# Substitutions in a nanobody against a DUF6970 domain-containing protein

The target was a DUF6970 domain-containing protein from Bacteroidota.

Target sequence: MKSAIVVLFLLLITGACTKEDIPSDTPACIKEKIEQMKKDAVTNPPREVWQYTFNNQTVYYIPPMCCDVFSELYDAQCNLICHPDGGITGMGDGKCPDFFEKRKNEKLIWRDDRK

Starting nanobody, numbered sequentially along the chain: QVQLQESGGGLVQPGGSLRLSCAASGFTVRDYPMSWVRQAPGEGREWVSSIKPRGGKRYYADSVKGRFTIARDNVKNTLYLLMDSLKSDDTAVYYCARPRFDRRGGGGFYWGQGTQVTVSS

Computed backbone of the complex, before any changes:
């Protein structure tokens, strides 16, 4: 009886320690973007989603797959704010030039771990 | 450590020429995309020119095309901006920039301290 409870407790602890878990407070629309990226072909470097505070709001930054593709910056409702970097010039779209200087509270939300 | 240091700015008359330099340390300029960006007083940063790694293509903003040339010297590990036919609208602080690829924080740039270019009649 006690051994079965200990096994279940150990499984719960190991499950809670996985680094691939997306934080539960992540907006549903951001989770949907991540699920779509999981269906896309594996890239090198791997796809990532980062969370920041910018202009007193929570934002989500998606780095580009390579230097000619735009990055994407979304608000918590998944409205596109700007392309902070990337594109053919590497400098983004110029619409949020202070993002990298003023972004705070960096948090990795997801990194593709497929090989 | 990645460092960028711009120099060669100054005061010139309209129609004049300048060569800006960006001395790089902590990386090889040949292996990275490099950019020039300028900021006039009271304005946001404006992209000027970029060069792709190695034997890569050069790109220019429409406002400077035909007047400015981006180049690099891989022996001196230095990026250049050759500016001809300067106009008052070219007055700005000029920065060189390199993308960050270290994955910490996702994205971003290394910047130099900037060099002032002033074009006045």
């Amino acid at each position: 009886m006690k051994s079965a409870i200990v096994v279940l407790f150990l499984l719960l602890i190991t499950g809670a320690c996985t680094k691939e878990d997306i934080p539960s407070d992540t907006p549903a629309c951001i989770k949907e973007k991540i699920e779509q990226m999981k269906k896309d072909a594996v890239t090198n470097p791997p796809r990532e989603v980062w969370q920041y505070t910018f202009n007193n709001q929570t934002v989500y930054y998606i780095p580009p797959m390579c230097c000619d593709v735009f990055s994407e910056l979304y608000d918590a409702q998944c409205n596109l704010i700007c392309h902070p970097d990337g594109g053919i010039t590497g400098m983004g779209d110029g619409k949020c030039p202070d993002f990298f200087e003023k972004r705070k509270n960096e948090k990795l939300i997801w990194r593709d771990d497929r090989k | 450590q990645v460092q960028l240091q711009e120099s060669g700015g100054g005061l010139v008359q309209p129609g004049g020429s300048l060569r800006l330099s960006c001395a790089a340390s902590g990386f090889t300029v040949r292996d990275y995309p490099m950019s020039w960006v300028r900021q006039a007083p009271g304005e946001g940063r404006e992209w000027v020119s970029s060069i792709k790694p190695r034997g890569g293509k050069r790109y220019y903003a429409d406002s400077v095309k035909g007047r400015f040339t981006i180049a690099r010297d891989n022996v001196k590990n230095t990026l250049y901006l050759l500016m001809d036919s300067l106009k008052s609208d070219d007055t700005a602080v000029y920065y060189c920039a390199r993308p960050r690829f270290d994955r910490r924080g996702g994205g971003g740039f290394y910047w130099g301290q900037g060099t002032q270019v002033t074009v006045s009649s």

Every structure and outcome described here came from a computational prediction, and none was measured in an assay.

## CDR2 and the glycine-rich stretch of CDR3

The first variant carried K52→M in CDR2. The binder's K52 formed a salt bridge with target D68 and a hydrogen bond to the backbone of target I88. Predicted affinity was lower, so the starting design remained the reference, the best design so far. No reliable binding pose emerged. Methionine is nearly as long as lysine but has neither a charge nor a side-chain hydrogen-bond donor, so it probably gave up both polar interactions.

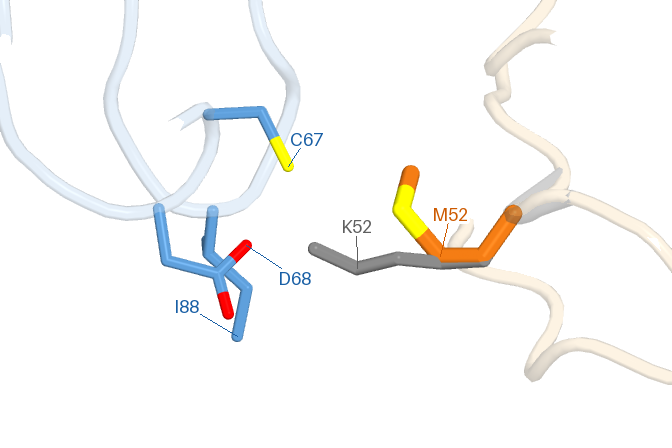
K52→M is overlaid on the reference pose, with the old side chain in gray, the new one in orange and target C67, D68 and I88 in blue. Dashes in these pictures mark polar contacts in a single prediction; the text goes by what most predictions agree on, which may be fewer bonds.

Next came G107→W + F109→I in CDR3. G107 only grazed target Y61, D85, F100 and R103, whereas F109 packed against target D85, G90, M91 and F100. The pair ranked worse and was dropped. The variant could not be placed on the target with confidence. Tryptophan may have been too bulky, or isoleucine a poor replacement for a flat ring, but the two effects could not be separated.

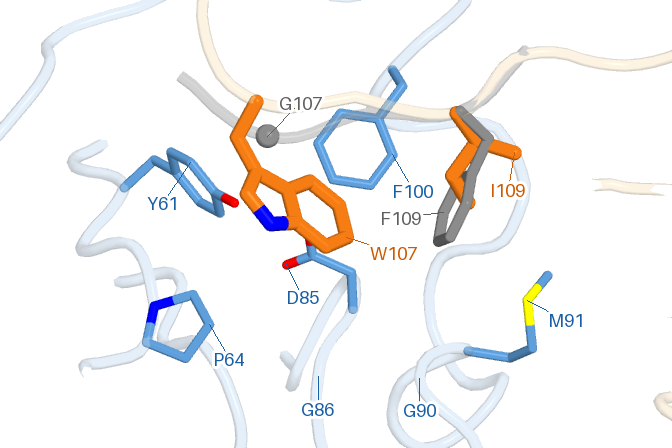
G107→W + F109→I is overlaid on the reference pose near target Y61, D85, G90, M91 and F100.

K52→R + G106→P changed both loops, replacing the lysine that reached target D68 and I88 and a glycine whose backbone hydrogen-bonded to target R103. This combination was computed to be favorable and became the reference.

R52 kept both polar interactions and also packed against target I88. P106 retained the backbone bond and added contacts with target W50 and E106. Beside it, the backbone of binder G105 exchanged its hydrogen bonds to target Y52 and R103 for one to E48. Arginine preserves the positive charge while offering more surface, and proline can both stiffen a loop and rest against an aromatic ring. Either substitution, or both, could have produced the gain.

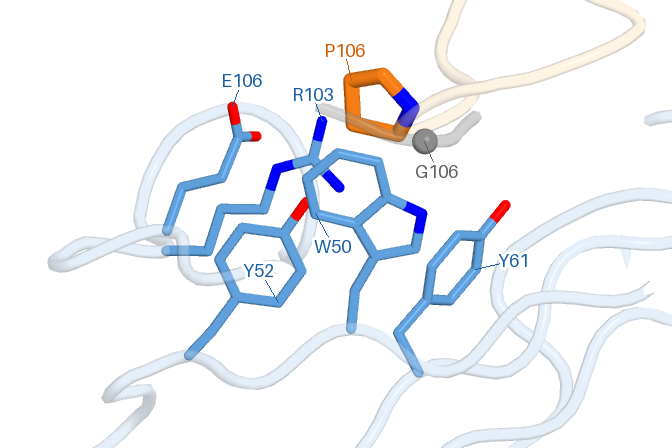
G106→P is shown with target W50, Y52, Y61, R103 and E106.

On this background, R104→Q + G107→V replaced an arginine that lay near the like charge of target R111, along with the glycine beside target Y61, D85, F100 and R103. The predicted effect was strongly negative, and the reference stood. There was no trustworthy pose to inspect. Any relief of charge repulsion was apparently outweighed, perhaps because a branched valine did not fit at position 107.

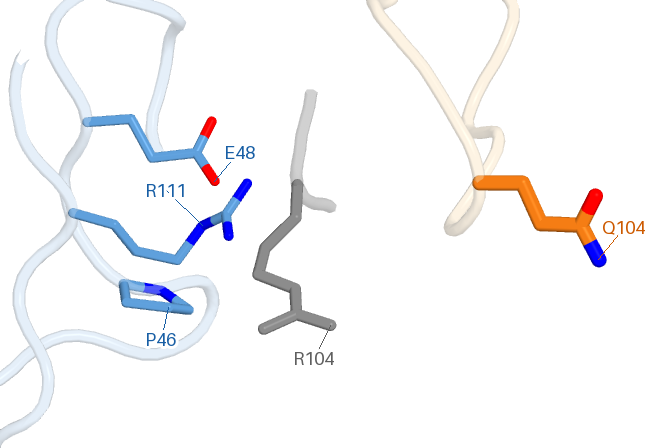
R104→Q is overlaid on the reference pose beside target P46, E48 and R111.

G107→F altered that same lightly contacting glycine on its own. The variant ranked far worse and was set aside. Although it gave no dependable pose, the loss could this time be assigned to position 107. The glycine's faint contacts probably reflected a close approach with no room for a side chain, or the loop needed a backbone shape that glycine adopts most easily. Both readings also fitted the tryptophan and valine variants.

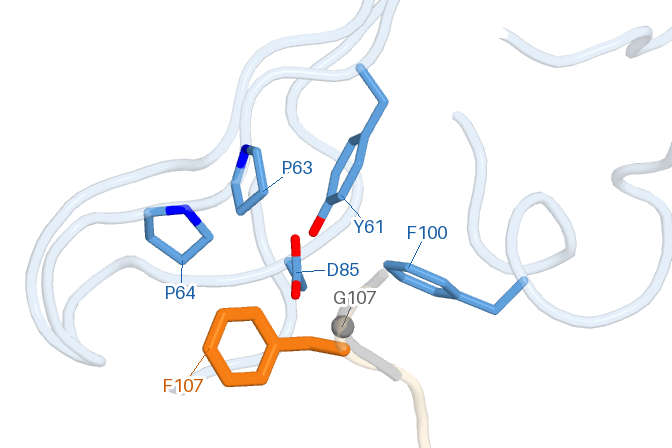
G107→F is shown with target Y61, P63, P64, D85 and F100.

G107→E + G108→R placed charges at that glycine and its neighbor, which brushed target D85 and F100. Predicted affinity was much lower, and neither substitution was kept. The complex could not be modelled confidently. A glutamate near target D85 might have been repelled, but lost space or flexibility would better explain why uncharged replacements of G107 also fared poorly. The separate cost of changing G108 remained unknown.

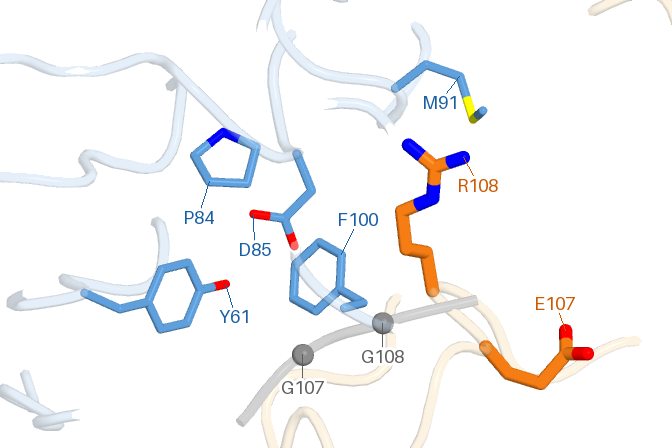
G107→E + G108→R is shown with target Y61, P84, D85, M91 and F100.

## Around target T89, M91 and P45

In CDR1, S35→Y replaced a small residue that sat against target M91. This was computed to be highly unfavorable, so serine stayed. No convincing pose was found. Because binder W47, F109 and W111 also gathered around that methionine, a tyrosine ring probably overfilled the space that received it.

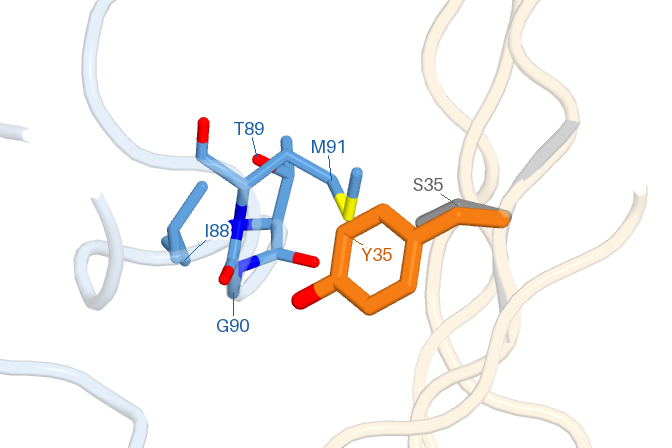
S35→Y is overlaid on the reference pose near target I88, T89, G90 and M91.

S50→E + R103→E introduced two acidic residues. The binder's S50, in CDR2, touched target T89, and its R103, in CDR3, lay against target P45. The variant was far inferior by the score and was discarded. Its placement on the target was uncertain. Burying a carboxylate beside T89 could have been costly, as could adding negative charge toward a site containing several acidic residues, but neither substitution was tested alone.

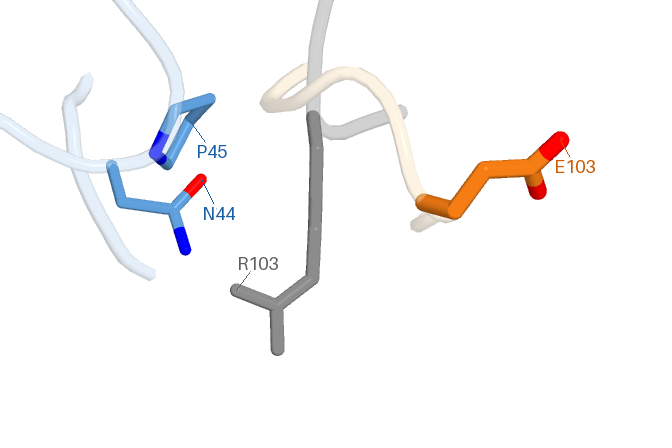
Binder R103→E is overlaid on the reference pose beside target N44 and P45.

P33→I changed a CDR1 proline that made only glancing contact with target T89. Predicted affinity was higher, and I33 joined R52 and P106 in the reference. The isoleucine packed against target T89 and G90. Its longer, branched side chain probably filled space that proline had left open, although freeing the backbone from the proline ring may also have helped.

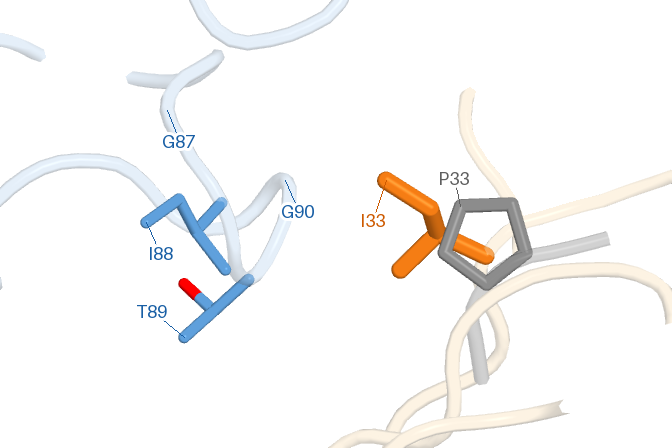
P33→I is shown with target G87, I88, T89 and G90.

## The ring side chains of CDR3

P106→N + F109→Y made two packing residues more polar. P106 rested on target W50 and E106, with a backbone bond to target R103, while F109 met target D85, G90, M91 and F100. The pair ranked far worse, leaving the reference unchanged.

N106 kept the W50 contact and the backbone bond but lost E106. Y109 still packed against D85, M91 and F100, and it hydrogen-bonded to the target backbone at P84, G90 and M91. Binder V37 also gained a contact with M91, and binder G108 a backbone bond to D85. These added contacts did not explain the loss. Possible costs included a looser loop without proline and the removal of water from the tyrosine hydroxyl, which new hydrogen bonds do not always repay.

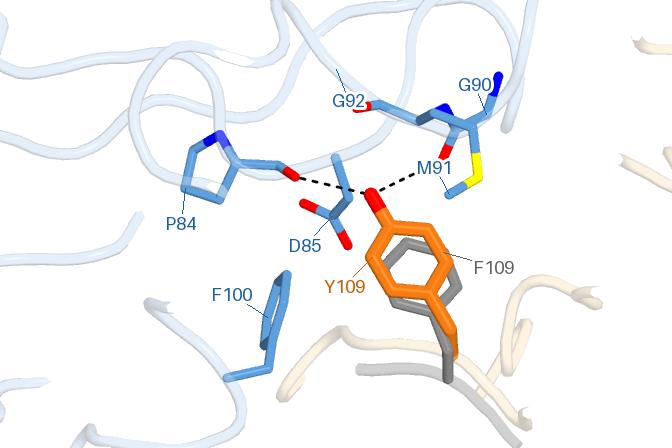
F109→Y is shown with target P84, D85, G90, M91, G92 and F100.

P106→M + F109→L gave hydrophobic replacements to the same two residues, which faced target W50 and M91, respectively. The predicted effect was again strongly negative, and both original residues were retained. No reliable complex was obtained. Hydrophobicity alone seemed insufficient, suggesting that the constraint of proline, the flat ring of phenylalanine or both mattered.

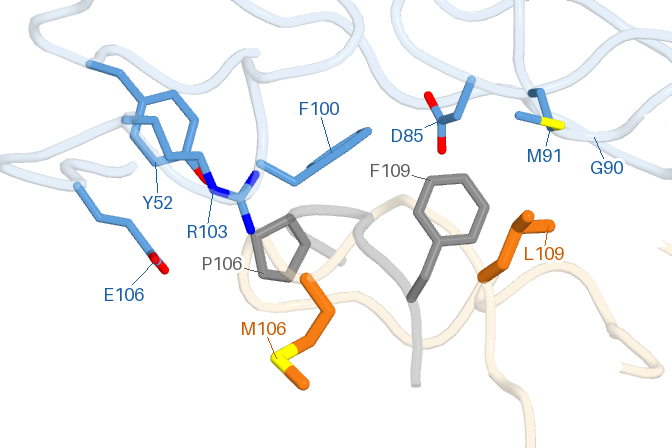
P106→M + F109→L is shown with target Y52, D85, G90, M91, F100, R103 and E106.

## The edge near target E48 and R111

R58→T + R104→S removed two binder arginines. R58, in CDR2, had no persistent contact with the target. In the current reference, R104 packed against target P45, P46 and R111 and formed a salt bridge with E48, but it also sat close to the positive charge of R111. The variant was superior by the score, and both substitutions were carried forward.

T58 likewise made no lasting contact, and S104 only skimmed the arginine's former partners. Relieving repulsion or crowding near R111 may have been worth more than the salt bridge, although an indirect contribution from T58 could not be excluded.

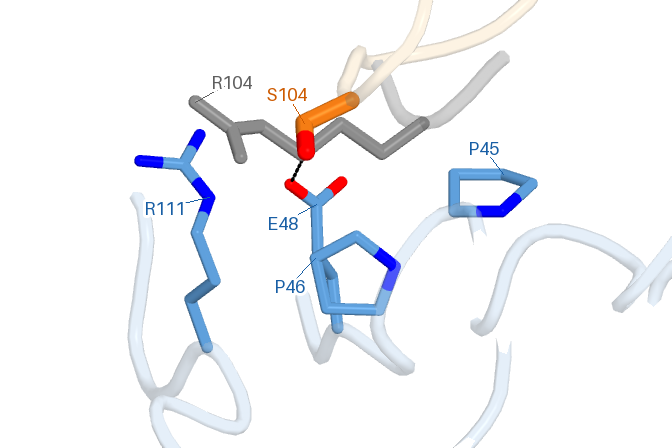
R104→S is shown with target P45, P46, E48 and R111.

S104→K then put a positive charge in place of the serine that skimmed target P45, P46, E48 and R111. It was computed to be unfavorable and was not adopted. The lysine made only faint contact with target E106. Binder P106 gained a contact with target Y61, while G105 lost its backbone bond to target E48. The result supported the inference that a long, positive side chain suited this edge poorly.

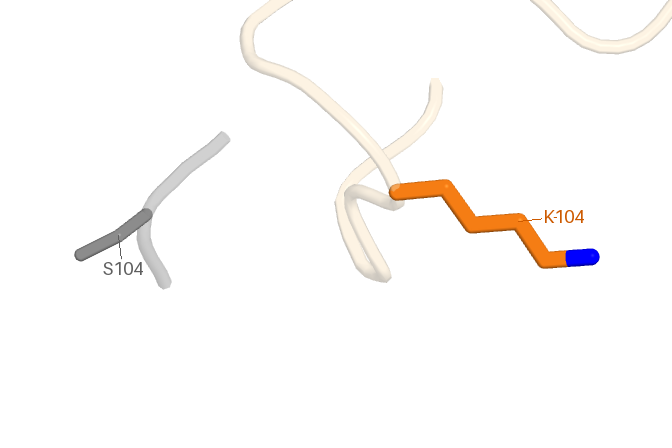
S104→K is shown with the reference binder overlaid on the new pose and no target residue near enough to draw.

S104→T added a methyl group to the same lightly engaged serine. Predicted affinity was essentially unchanged, so the reference kept S104. Threonine packed against target P45 without a clear benefit. Being small and uncharged seemed to matter more here than making an extra contact.

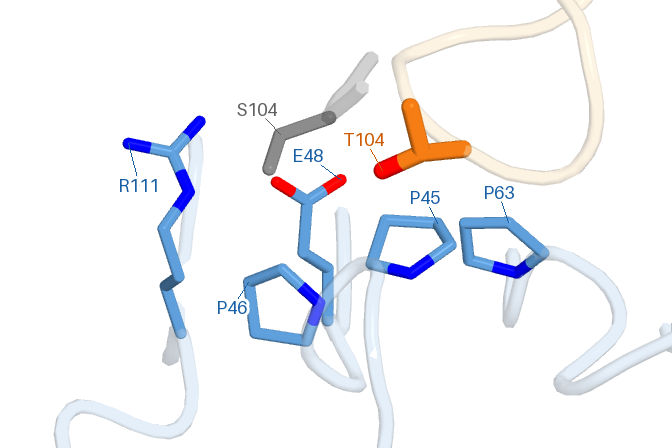
S104→T is shown with target P45, P46, E48, P63 and R111.

F101→V + G105→V changed a CDR3 phenylalanine with no consistent target contact and the glycine whose backbone bonded to target E48. The variant ranked about the same and did not replace the reference. V101 remained unengaged, V105 lost the E48 bond and just reached target R103, and binder P106 gained packing against target Y61. The E48 bond therefore appeared dispensable, or its loss was offset by the other changes.

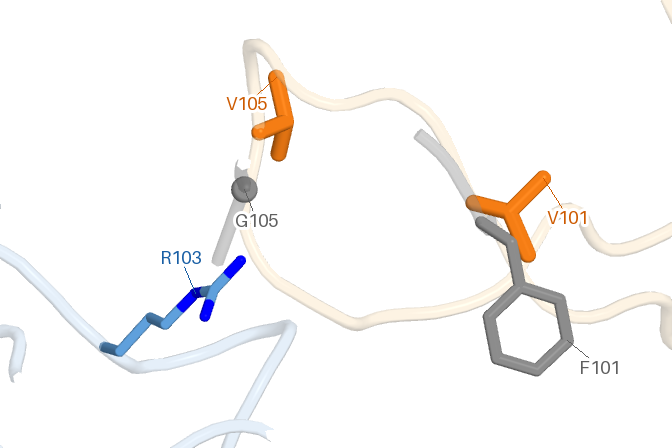
F101→V + G105→V is shown near target R103, with the reference binder overlaid on the new pose.

## CDR1 against target T89 and M91

I33→E + S35→T altered the CDR1 residues that lay against target T89 and M91, respectively. Predicted affinity was far lower, and the variant was not kept. It yielded no credible pose. Glutamate put a charge where nonpolar packing had helped, and threonine may have crowded M91, as tyrosine presumably had. Either could have accounted for the loss.

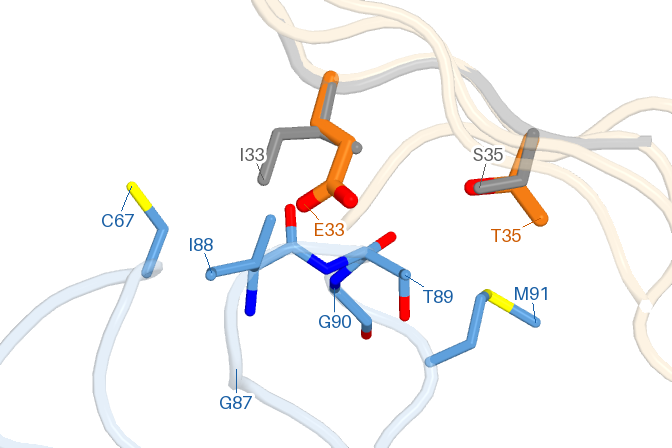
I33→E + S35→T is overlaid on the reference pose near target I88, T89, G90 and M91.

## The interface as a whole

The best design carried P33→I + K52→R + R58→T + R104→S + G106→P. It ranked far better than the start, and its interface was predicted with moderate confidence.

Final nanobody sequence: QVQLQESGGGLVQPGGSLRLSCAASGFTVRDYIMSWVRQAPGEGREWVSSIRPRGGKTYYADSVKGRFTIARDNVKNTLYLLMDSLKSDDTAVYYCARPRFDRSGPGGFYWGQGTQVTVSS

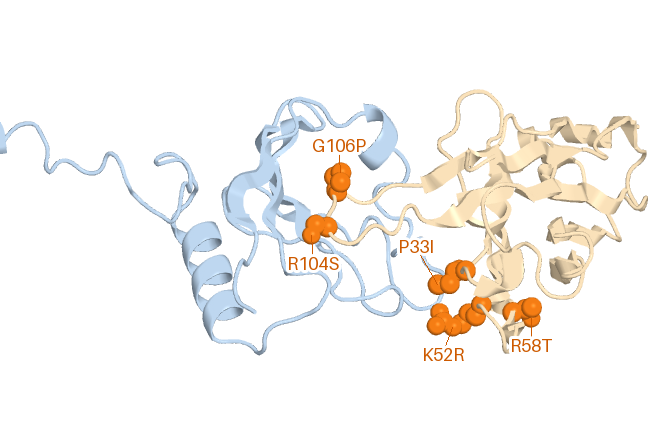
The whole complex is shown with the target in pale blue, the binder in pale orange and the side chains that differ from the start as orange spheres.

The predictions favored a binder that fitted closely around the target segment from I88 to M91. A small S35 and the aromatic W47, F109 and W111 surrounded M91. The nonpolar I33 joined W47 and the small, hydrogen-bonding S50 at T89, and Y59 covered I88. Positive side chains met target acids, with R52 at D68 and framework R45 at E101. Of these binder residues, R45, W47, Y59 and W111 were never varied, so their roles rested on modelled contacts alone.

In CDR3, the predictions favored proline at 106 against target W50, glycine at 107 and possibly 108, phenylalanine at 109, and a small neutral residue at 104. The evidence for positions 106, 108 and 109 came only from paired substitutions. The clearest things to avoid were losing the polar, charged tip at 52, adding bulk at 35 or 107, and placing a long positive side chain at 104. Variants that put acidic residues near target T89 were also disfavored, although each carried a second change.